Nanobody substitutions against a DUF7660 protein

The target is a bacterial DUF7660 domain-containing protein.

Target sequence: MDLHEQINLVDSNKKLAEFVEALQNDLLSNPEDWENTRLDLFLEAMAAWVHSMENVYKNTGGEFPNQPSWKMIADILYAAKGYE

Starting nanobody, numbered sequentially rather than by an antibody scheme: QVQLQESGGGLVQPGGSLRLSCAASGDKLEFHIMSWVRQAPGEGREWVSAIIVSEDSTYYADSVKGRFTIARDNVKNTLYLLMDSLKSDDTAVYYCARDQYSGSSYSQAYIWGQGTQVTVSS

Backbone model:
């Protein structure tokens, strides 16, 4: 199952853990598909993307949620793979 | 480098439907926050919808909630906006926008398409 398909199934801690394992395996198997292969670059991209999330709510007029969903956490991790 | 091109606009009667497309080249949309933004004549830009990594991570302005649906096709690298129950107030140029990492946590930059005109008129 492709990561972009699997991410849509993430609705629990168990599914999130499985997604993180799949993400790790993707890095090991297809490192050339990753922009952010070093931990420091991955964390930098993640932080930048998380900051950008607030603008989604500001722009559309919604309230930024107090608590992330399991899927939101998976979104953050997946984006950090290729966000540049 | 990265280019966005909208299409699918046109003239439609109130209550009608349209599907807008935004084809991307030069980069993959799946890692970015993608948005639809509209601008009516003489008005500021209104951010009507956004989608992030997963299909269910979608966001809508109150003015379009329940009528518009944003979607992304990662194989075709294309963003869509399905507009139902169109009203005259929806008349605008519609742009797709991709967020852009600027290297500053306080800077927000976007890559914009050229826009497609939607006109809702009886």
């Amino acid at each position: 199952m492709d990561l972009h398909e699997q991410i849509n199934l993430v609705d629990s801690n168990k599914k999130l853990a499985e997604f993180v394992e799949a993400l790790q395996n993707d890095l090991l198997s297809n490192p050339e598909d990753w922009e952010n292969t070093r931990l420091d670059l991955f964390l930098e991209a993640m932080a930048a993307w998380v900051h950008s999330m607030e603008n989604v709510y500001k722009n559309t007029g919604g309230e930024f949620p107090n608590q992330p969903s399991w899927k939101m956490i998976a979104d953050i991790l997946y984006a950090a793979k290729g966000y540049e | 480098q990265v280019q966005l091109q909208e299409s699918g606009g046109g003239l439609v009667q109130p209550g009608g439907s349209l599907r807008l497309s935004c084809a991307a080249s030069g980069d993959k949309l799946e890692f970015h926050i993608m948005s639809w933004v509209r601008q009516a004549p003489g008005e500021g830009r209104e951010w009507v919808s956004a989608i992030i990594v997963s299909e269910d991570s979608t966001y809508y302005a109150d003015s379009v909630k329940g009528r518009f649906t944003i979607a992304r096709d990662n194989v075709k690298n294309t963003l869509y906006l399905l507009m139902d129950s169109l009203k005259s107030d929806d008349t605008a140029v519609y742009y797709c926008a991709r967020d852009q990492y600027s290297g500053s946590s306080y800077s927000q930059a976007y890559i914009w398409g050229q826009g497609t005109q939607v006109t809702v008129s009886s």

All structures here are computer models, and every effect on binding is predicted from them rather than measured.

What does F31L do to the starting design, our first reference? In the binder's CDR1, F31 rests against target Y78, K81 and G82, and its backbone hydrogen-bonds to target W49. Computed binding goes down. Leucine keeps only the Y78 contact, which suggests that this patch needs the breadth of an aromatic ring. F31 stays.

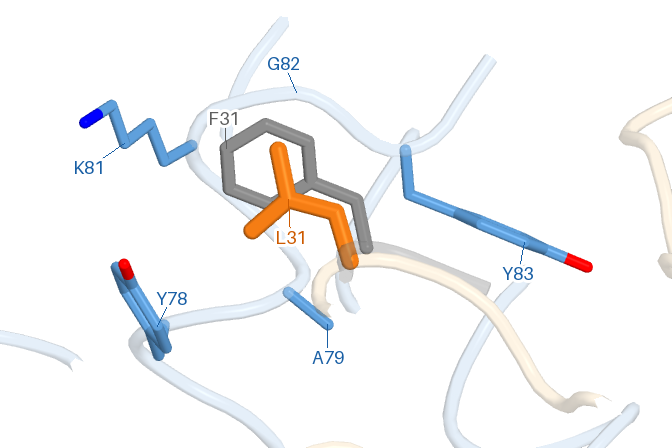
F31L beside target Y78, K81 and G82, with the old side chain gray, the new one orange and target residues blue. Each close-up shows one of several predicted models, with close polar atoms joined by dashes; some don't hold up in repeat predictions, and the text doesn't count them.

How about F31I together with V53R? The second substitution replaces a CDR2 valine nestled among target I7, D75, Y78 and A79. The predicted effect is strongly negative, and the binder has no reliable modelled position on the target. Losing the ring or crowding arginine into a valine's space could each be responsible.

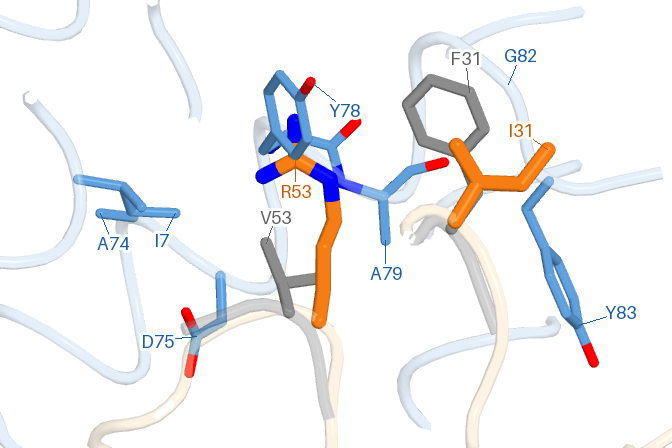
F31I and V53R laid onto the earlier pose, near target I7, D75, Y78 and G82.

What happens with G103R, at a CDR3 glycine that has no consistent target contact? This design is a better predicted binder and becomes the reference. The arginine lies against target E44 and forms a salt bridge with it, while binder Q108 gains a hydrogen bond to target S52. A long, positive side chain probably helps by reaching an acidic spot on the helix that glycine cannot.

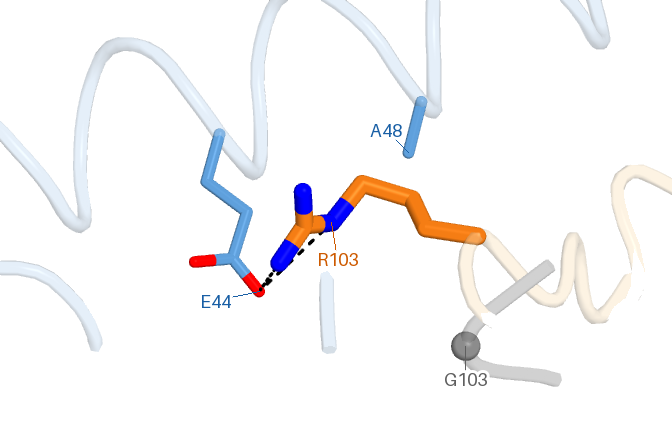
G103R with target E44 and A48.

With R103 in place, what comes of A50L and R98Y? Binder A50 in CDR2 only grazes target V56 and T60, and R98 in CDR3 just brushes target E84. Computed binding goes down sharply. No dependable pose emerges, so there are no new contacts to explain the loss or to assign it to either substitution.

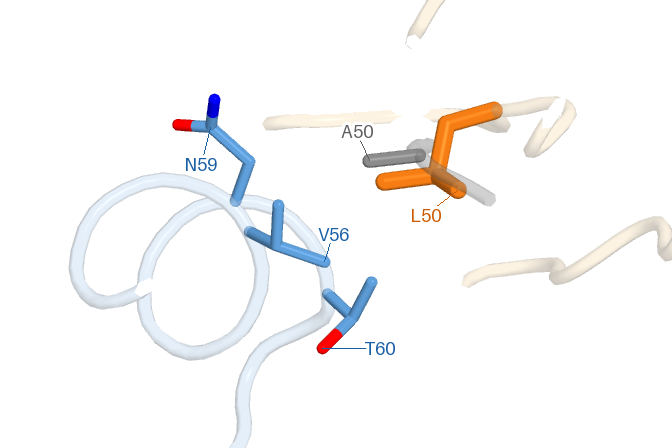
A50L with target V56, N59 and T60.

What if CDR3 takes D99G and Q100T? Binder D99 hydrogen-bonds to target S52 and Y83, whereas Q100 makes only glancing contact with Y83. The result is a far poorer predicted binder, again without a trustworthy pose. Glycine removes the aspartate's hydrogen-bonding group and may loosen the loop, though the threonine could also contribute.

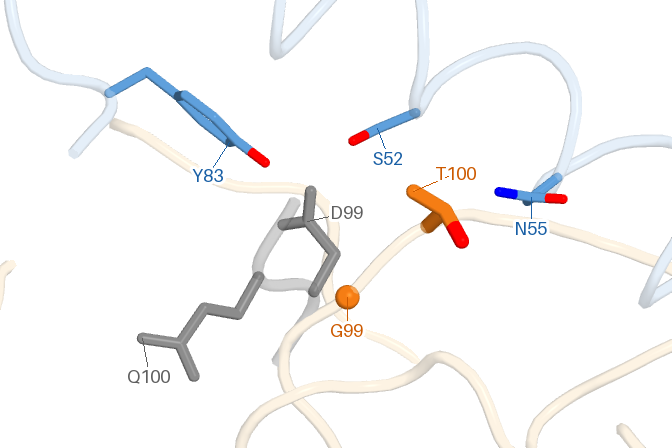
D99G and Q100T laid onto the earlier pose, near target S52, N55 and Y83.

How does the trio D27F, V53N and Y101N fare? Binder D27 in CDR1 sits near the like-charged target E84, and V53 touches target W49, D75, Y78 and A79. In CDR3, Y101 leans on target A48 and H51 and makes a backbone hydrogen bond to target Y83. The predicted effect is negative. F27 scarcely reaches E84, N53 bonds to the D75 backbone but leaves W49 and A79, and N101 turns toward Y83 and E84. The two asparagines plausibly give up useful nonpolar contact.

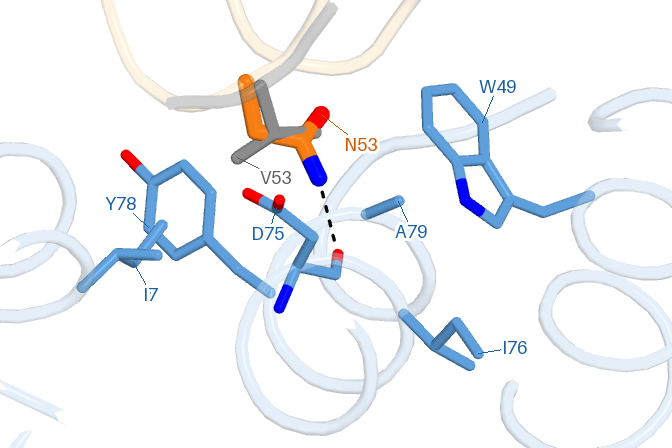
V53N with target W49, D75, Y78 and A79.

And what of F31Y, I52V and Y101D? Binder F31 covers target Y78, K81 and G82, I52 in CDR2 meets target W49 and D75, and Y101 lies on target A48 and H51. Computed binding goes down a long way. Y31 retains the ring's contacts and adds hydrogen bonds, but V52 loses D75, and D101 moves to target Y83 and E84. Placing an acid beside E84 may be costly, although no substitution is tested alone here.

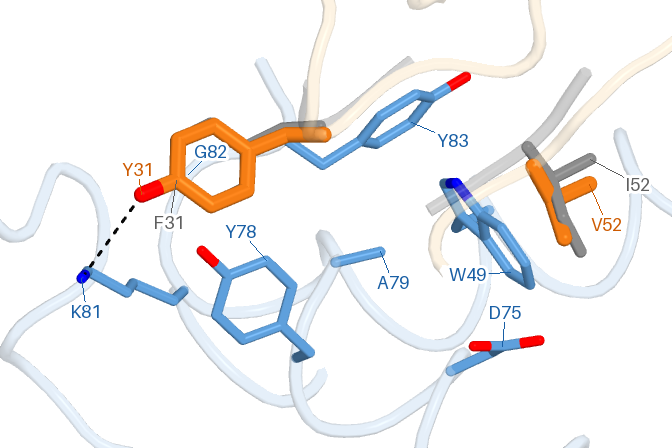
F31Y and I52V with target W49, D75, Y78 and K81.

What do Q100S, R103H and Y110H do in CDR3? Binder Q100 skims target Y83, R103 pairs with target E44, and Y110 hydrogen-bonds to target N59. Together they make a poorer predicted binder. S100 remains peripheral, and H110 has no stable partner. H103 touches target E44 and A48 and bonds to the E44 backbone, without the salt bridge. The lost polar pairings may add up to explain the decline.

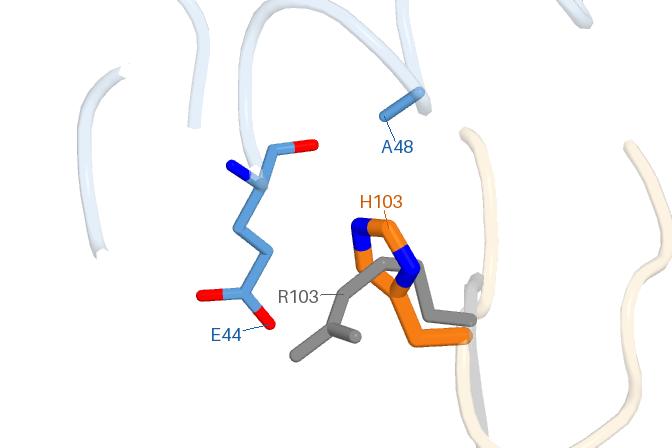
R103H with target E44 and A48.

How does F31L behave now that the reference carries R103? The phenylalanine still spans target Y78, K81 and G82. Once more the predicted effect is negative. Leucine reaches only Y78, and binder Y110 also loses its bond to target N59. The same result in two backgrounds strengthens the case for a ring at position 31.

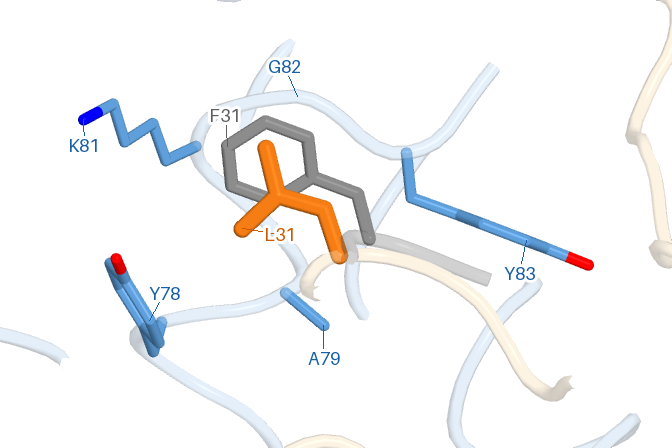
F31L with target Y78, K81, G82 and Y83.

What follows from E30T with A50R? Binder E30 in CDR1 hydrogen-bonds to target Y78, and A50 lightly touches target V56 and T60. This is a much poorer predicted binder. T30 contacts Y78 without the hydrogen bond, R50 presses on V56 and bonds to the backbone of target N55, and binder Y110 loses its bond to target N59. Both designs that enlarge A50 fare badly, hinting at limited room, but each carries a second substitution.

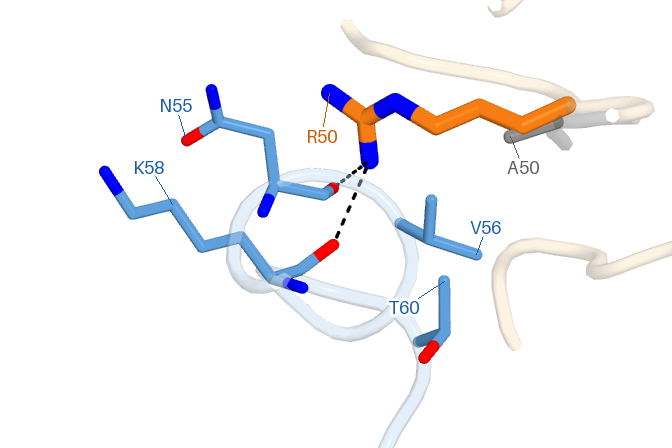
A50R with target N55, V56 and T60.

Where does pairing S54F with Y101N lead? Binder S54 in CDR2 hydrogen-bonds to target D75 through both backbone and side chain, while Y101 sits against target A48 and H51. Computed binding goes down steeply. The binder shifts, placing F54 against target W49, Y78, A79 and Y83, and N101 against Y83 and E84. Binder H32 loses target Y83, and framework W47 loses target N59. Every design replacing Y101 has lost ground, so that substitution is a suspect, though never isolated.

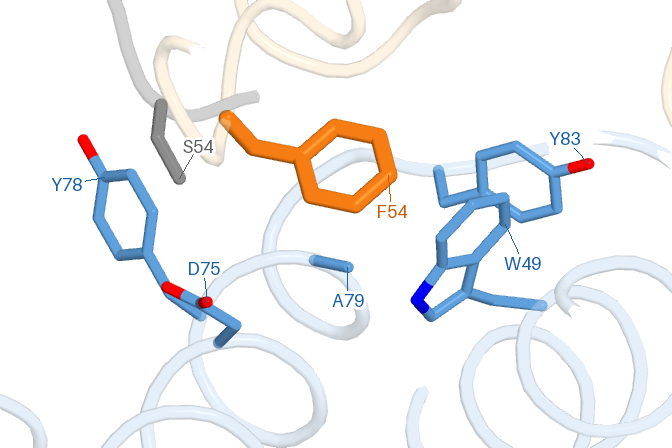
S54F with the old binder laid onto the new pose, near target W49, Y78, A79 and Y83.

What about removing two CDR2 acids with E55S and D56G? Binder E55 hardly meets target N8, while D56 touches N8 and forms a salt bridge with target K71. The predicted effect is positive, and both substitutions join R103 in the reference. S55 hydrogen-bonds to target K71 and D75 and, through its backbone, to N8. G56 makes no lasting contact. The new bonds and the reduced negative charge near D75 may outweigh the lost salt bridge.

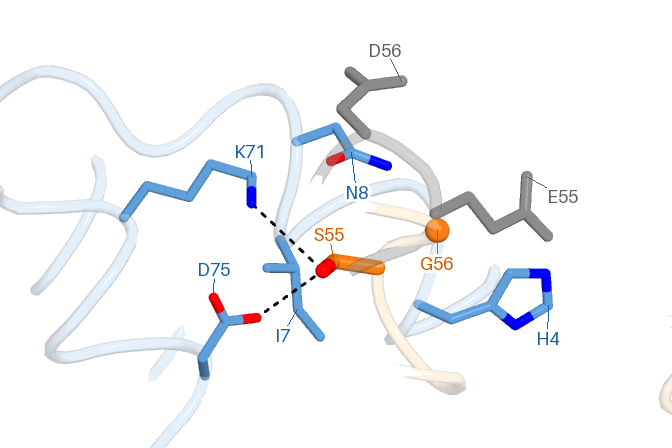
E55S and D56G with target N8, K71 and D75.

Further along CDR2, how do S57Q and Y59V perform? Binder S57 hydrogen-bonds to target K71, and Y59 lies across target V56, Y57 and T60. Computed binding is about the same, and the reference stands. Q57 bonds to target Y57 instead, and valine keeps the tyrosine's partners, so a ring seems dispensable here. Binder R103 also loses its hold on target E44, a caution against treating that salt bridge as essential.

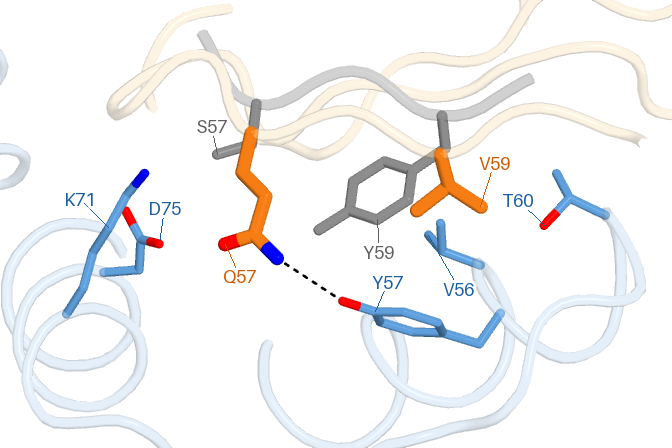
S57Q and Y59V with target V56, Y57, T60 and K71.

What is the effect of Q108S in CDR3? The glutamine touches target S52 and hydrogen-bonds to both S52 and N55. The predicted effect is neutral, so the reference keeps Q108. Serine preserves the bond to N55, suggesting that a small polar group is enough and that the S52 contact adds little.

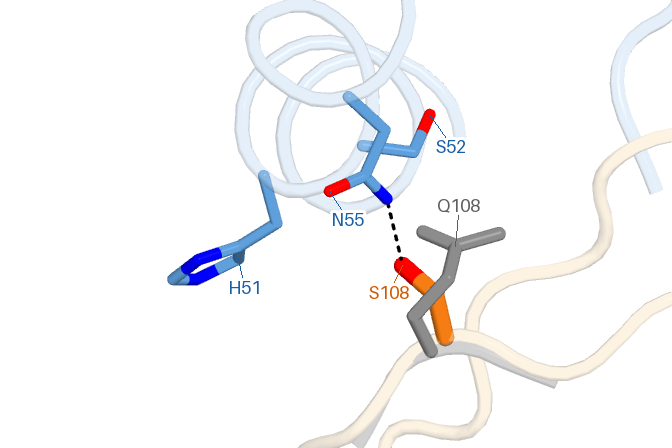
Q108S with target H51, S52 and N55.

What if three CDR2 serines change at once, as S54F, S55R and S57A? Binder S54 now touches target Y78, S55 bonds to target N8, K71 and D75, and S57 bonds to K71. Computed binding goes up, making this the reference. F54 settles among target I7, W49, D75, Y78 and A79. R55 runs along I7, N8 and K71, keeps the backbone bond to N8 and forms a salt bridge with D75, while A57 has no regular partner. Filling a largely nonpolar patch and pairing with its acid probably helps, though the credit cannot be divided. The earlier loss with S54F may therefore reflect its companion, Y101N, or its different CDR2 neighbors.

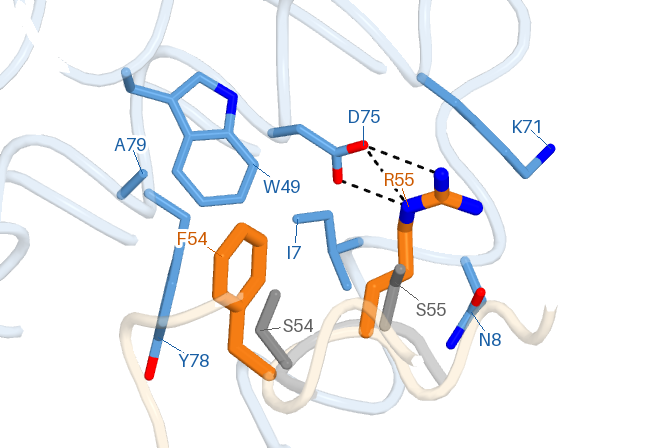
S54F and S55R with target I7, N8, W49, D75 and Y78.

What does D27F do by itself? Binder D27 lies close to two target acids, E35 and E84. The design is a poorer predicted binder, and D27 stays. Phenylalanine only skirts E84, and over in CDR2, binder R55 rearranges its contacts with target I7 and N8 and approaches the positive K71. Removing a repulsion might be expected to help, and the local contacts do not explain why it does not.

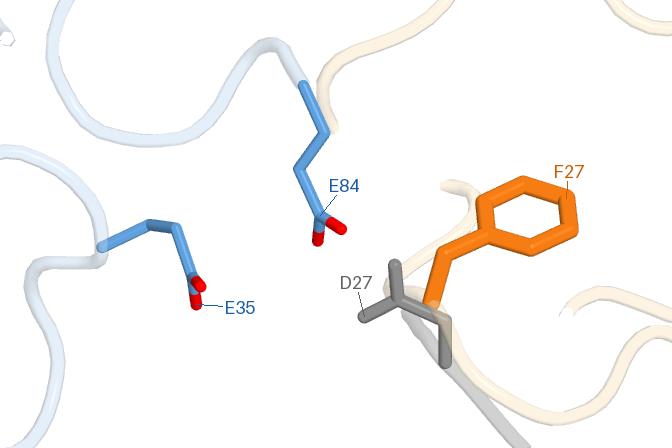
D27F with target E35 and E84.

The best design overall differs from the start by S54F, E55R, D56G, S57A and G103R. It is a far better predicted binder than the starting nanobody, with a confidently modelled interface.

Final sequence: QVQLQESGGGLVQPGGSLRLSCAASGDKLEFHIMSWVRQAPGEGREWVSAIIVFRGATYYADSVKGRFTIARDNVKNTLYLLMDSLKSDDTAVYYCARDQYSRSSYSQAYIWGQGTQVTVSS

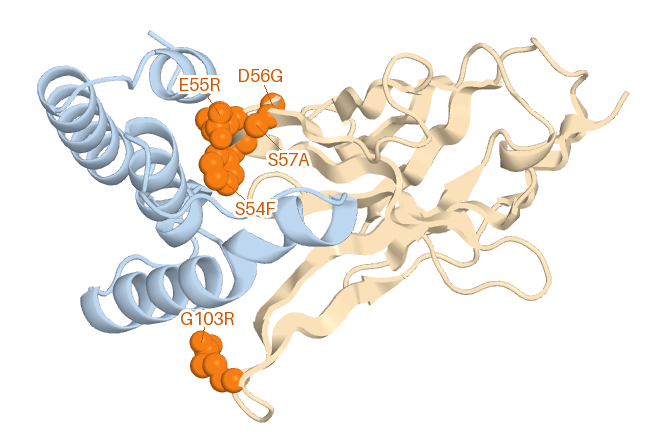
The final complex, with the target pale blue, the binder pale orange and side chains that differ from the start as orange spheres.

Against this target, the predictions favor aromatic rings on three patches: binder F31 on target Y78, K81 and G82, binder F54 among target I7, W49, Y78 and A79, and binder Y101 on target A48 and H51. The evidence is cleanest for F31, since the other two change only in combinations. They also favor arginines at binder positions 55 and 103, facing target D75 and E44, and a CDR2 without acids at 55 and 56.

Around these, the favored designs keep hydrogen bonds from binder E30, D99 and Y110 to target Y78, Y83 and N59, respectively. Binder positions 59 and 108 appear to accept smaller side chains, nonpolar and polar in turn. The predictions argue against an aliphatic residue at 31 or phenylalanine at 27 and, more tentatively, against bulk at 50, polar or charged residues at 53, glycine at 99 and small polar replacements for Y101.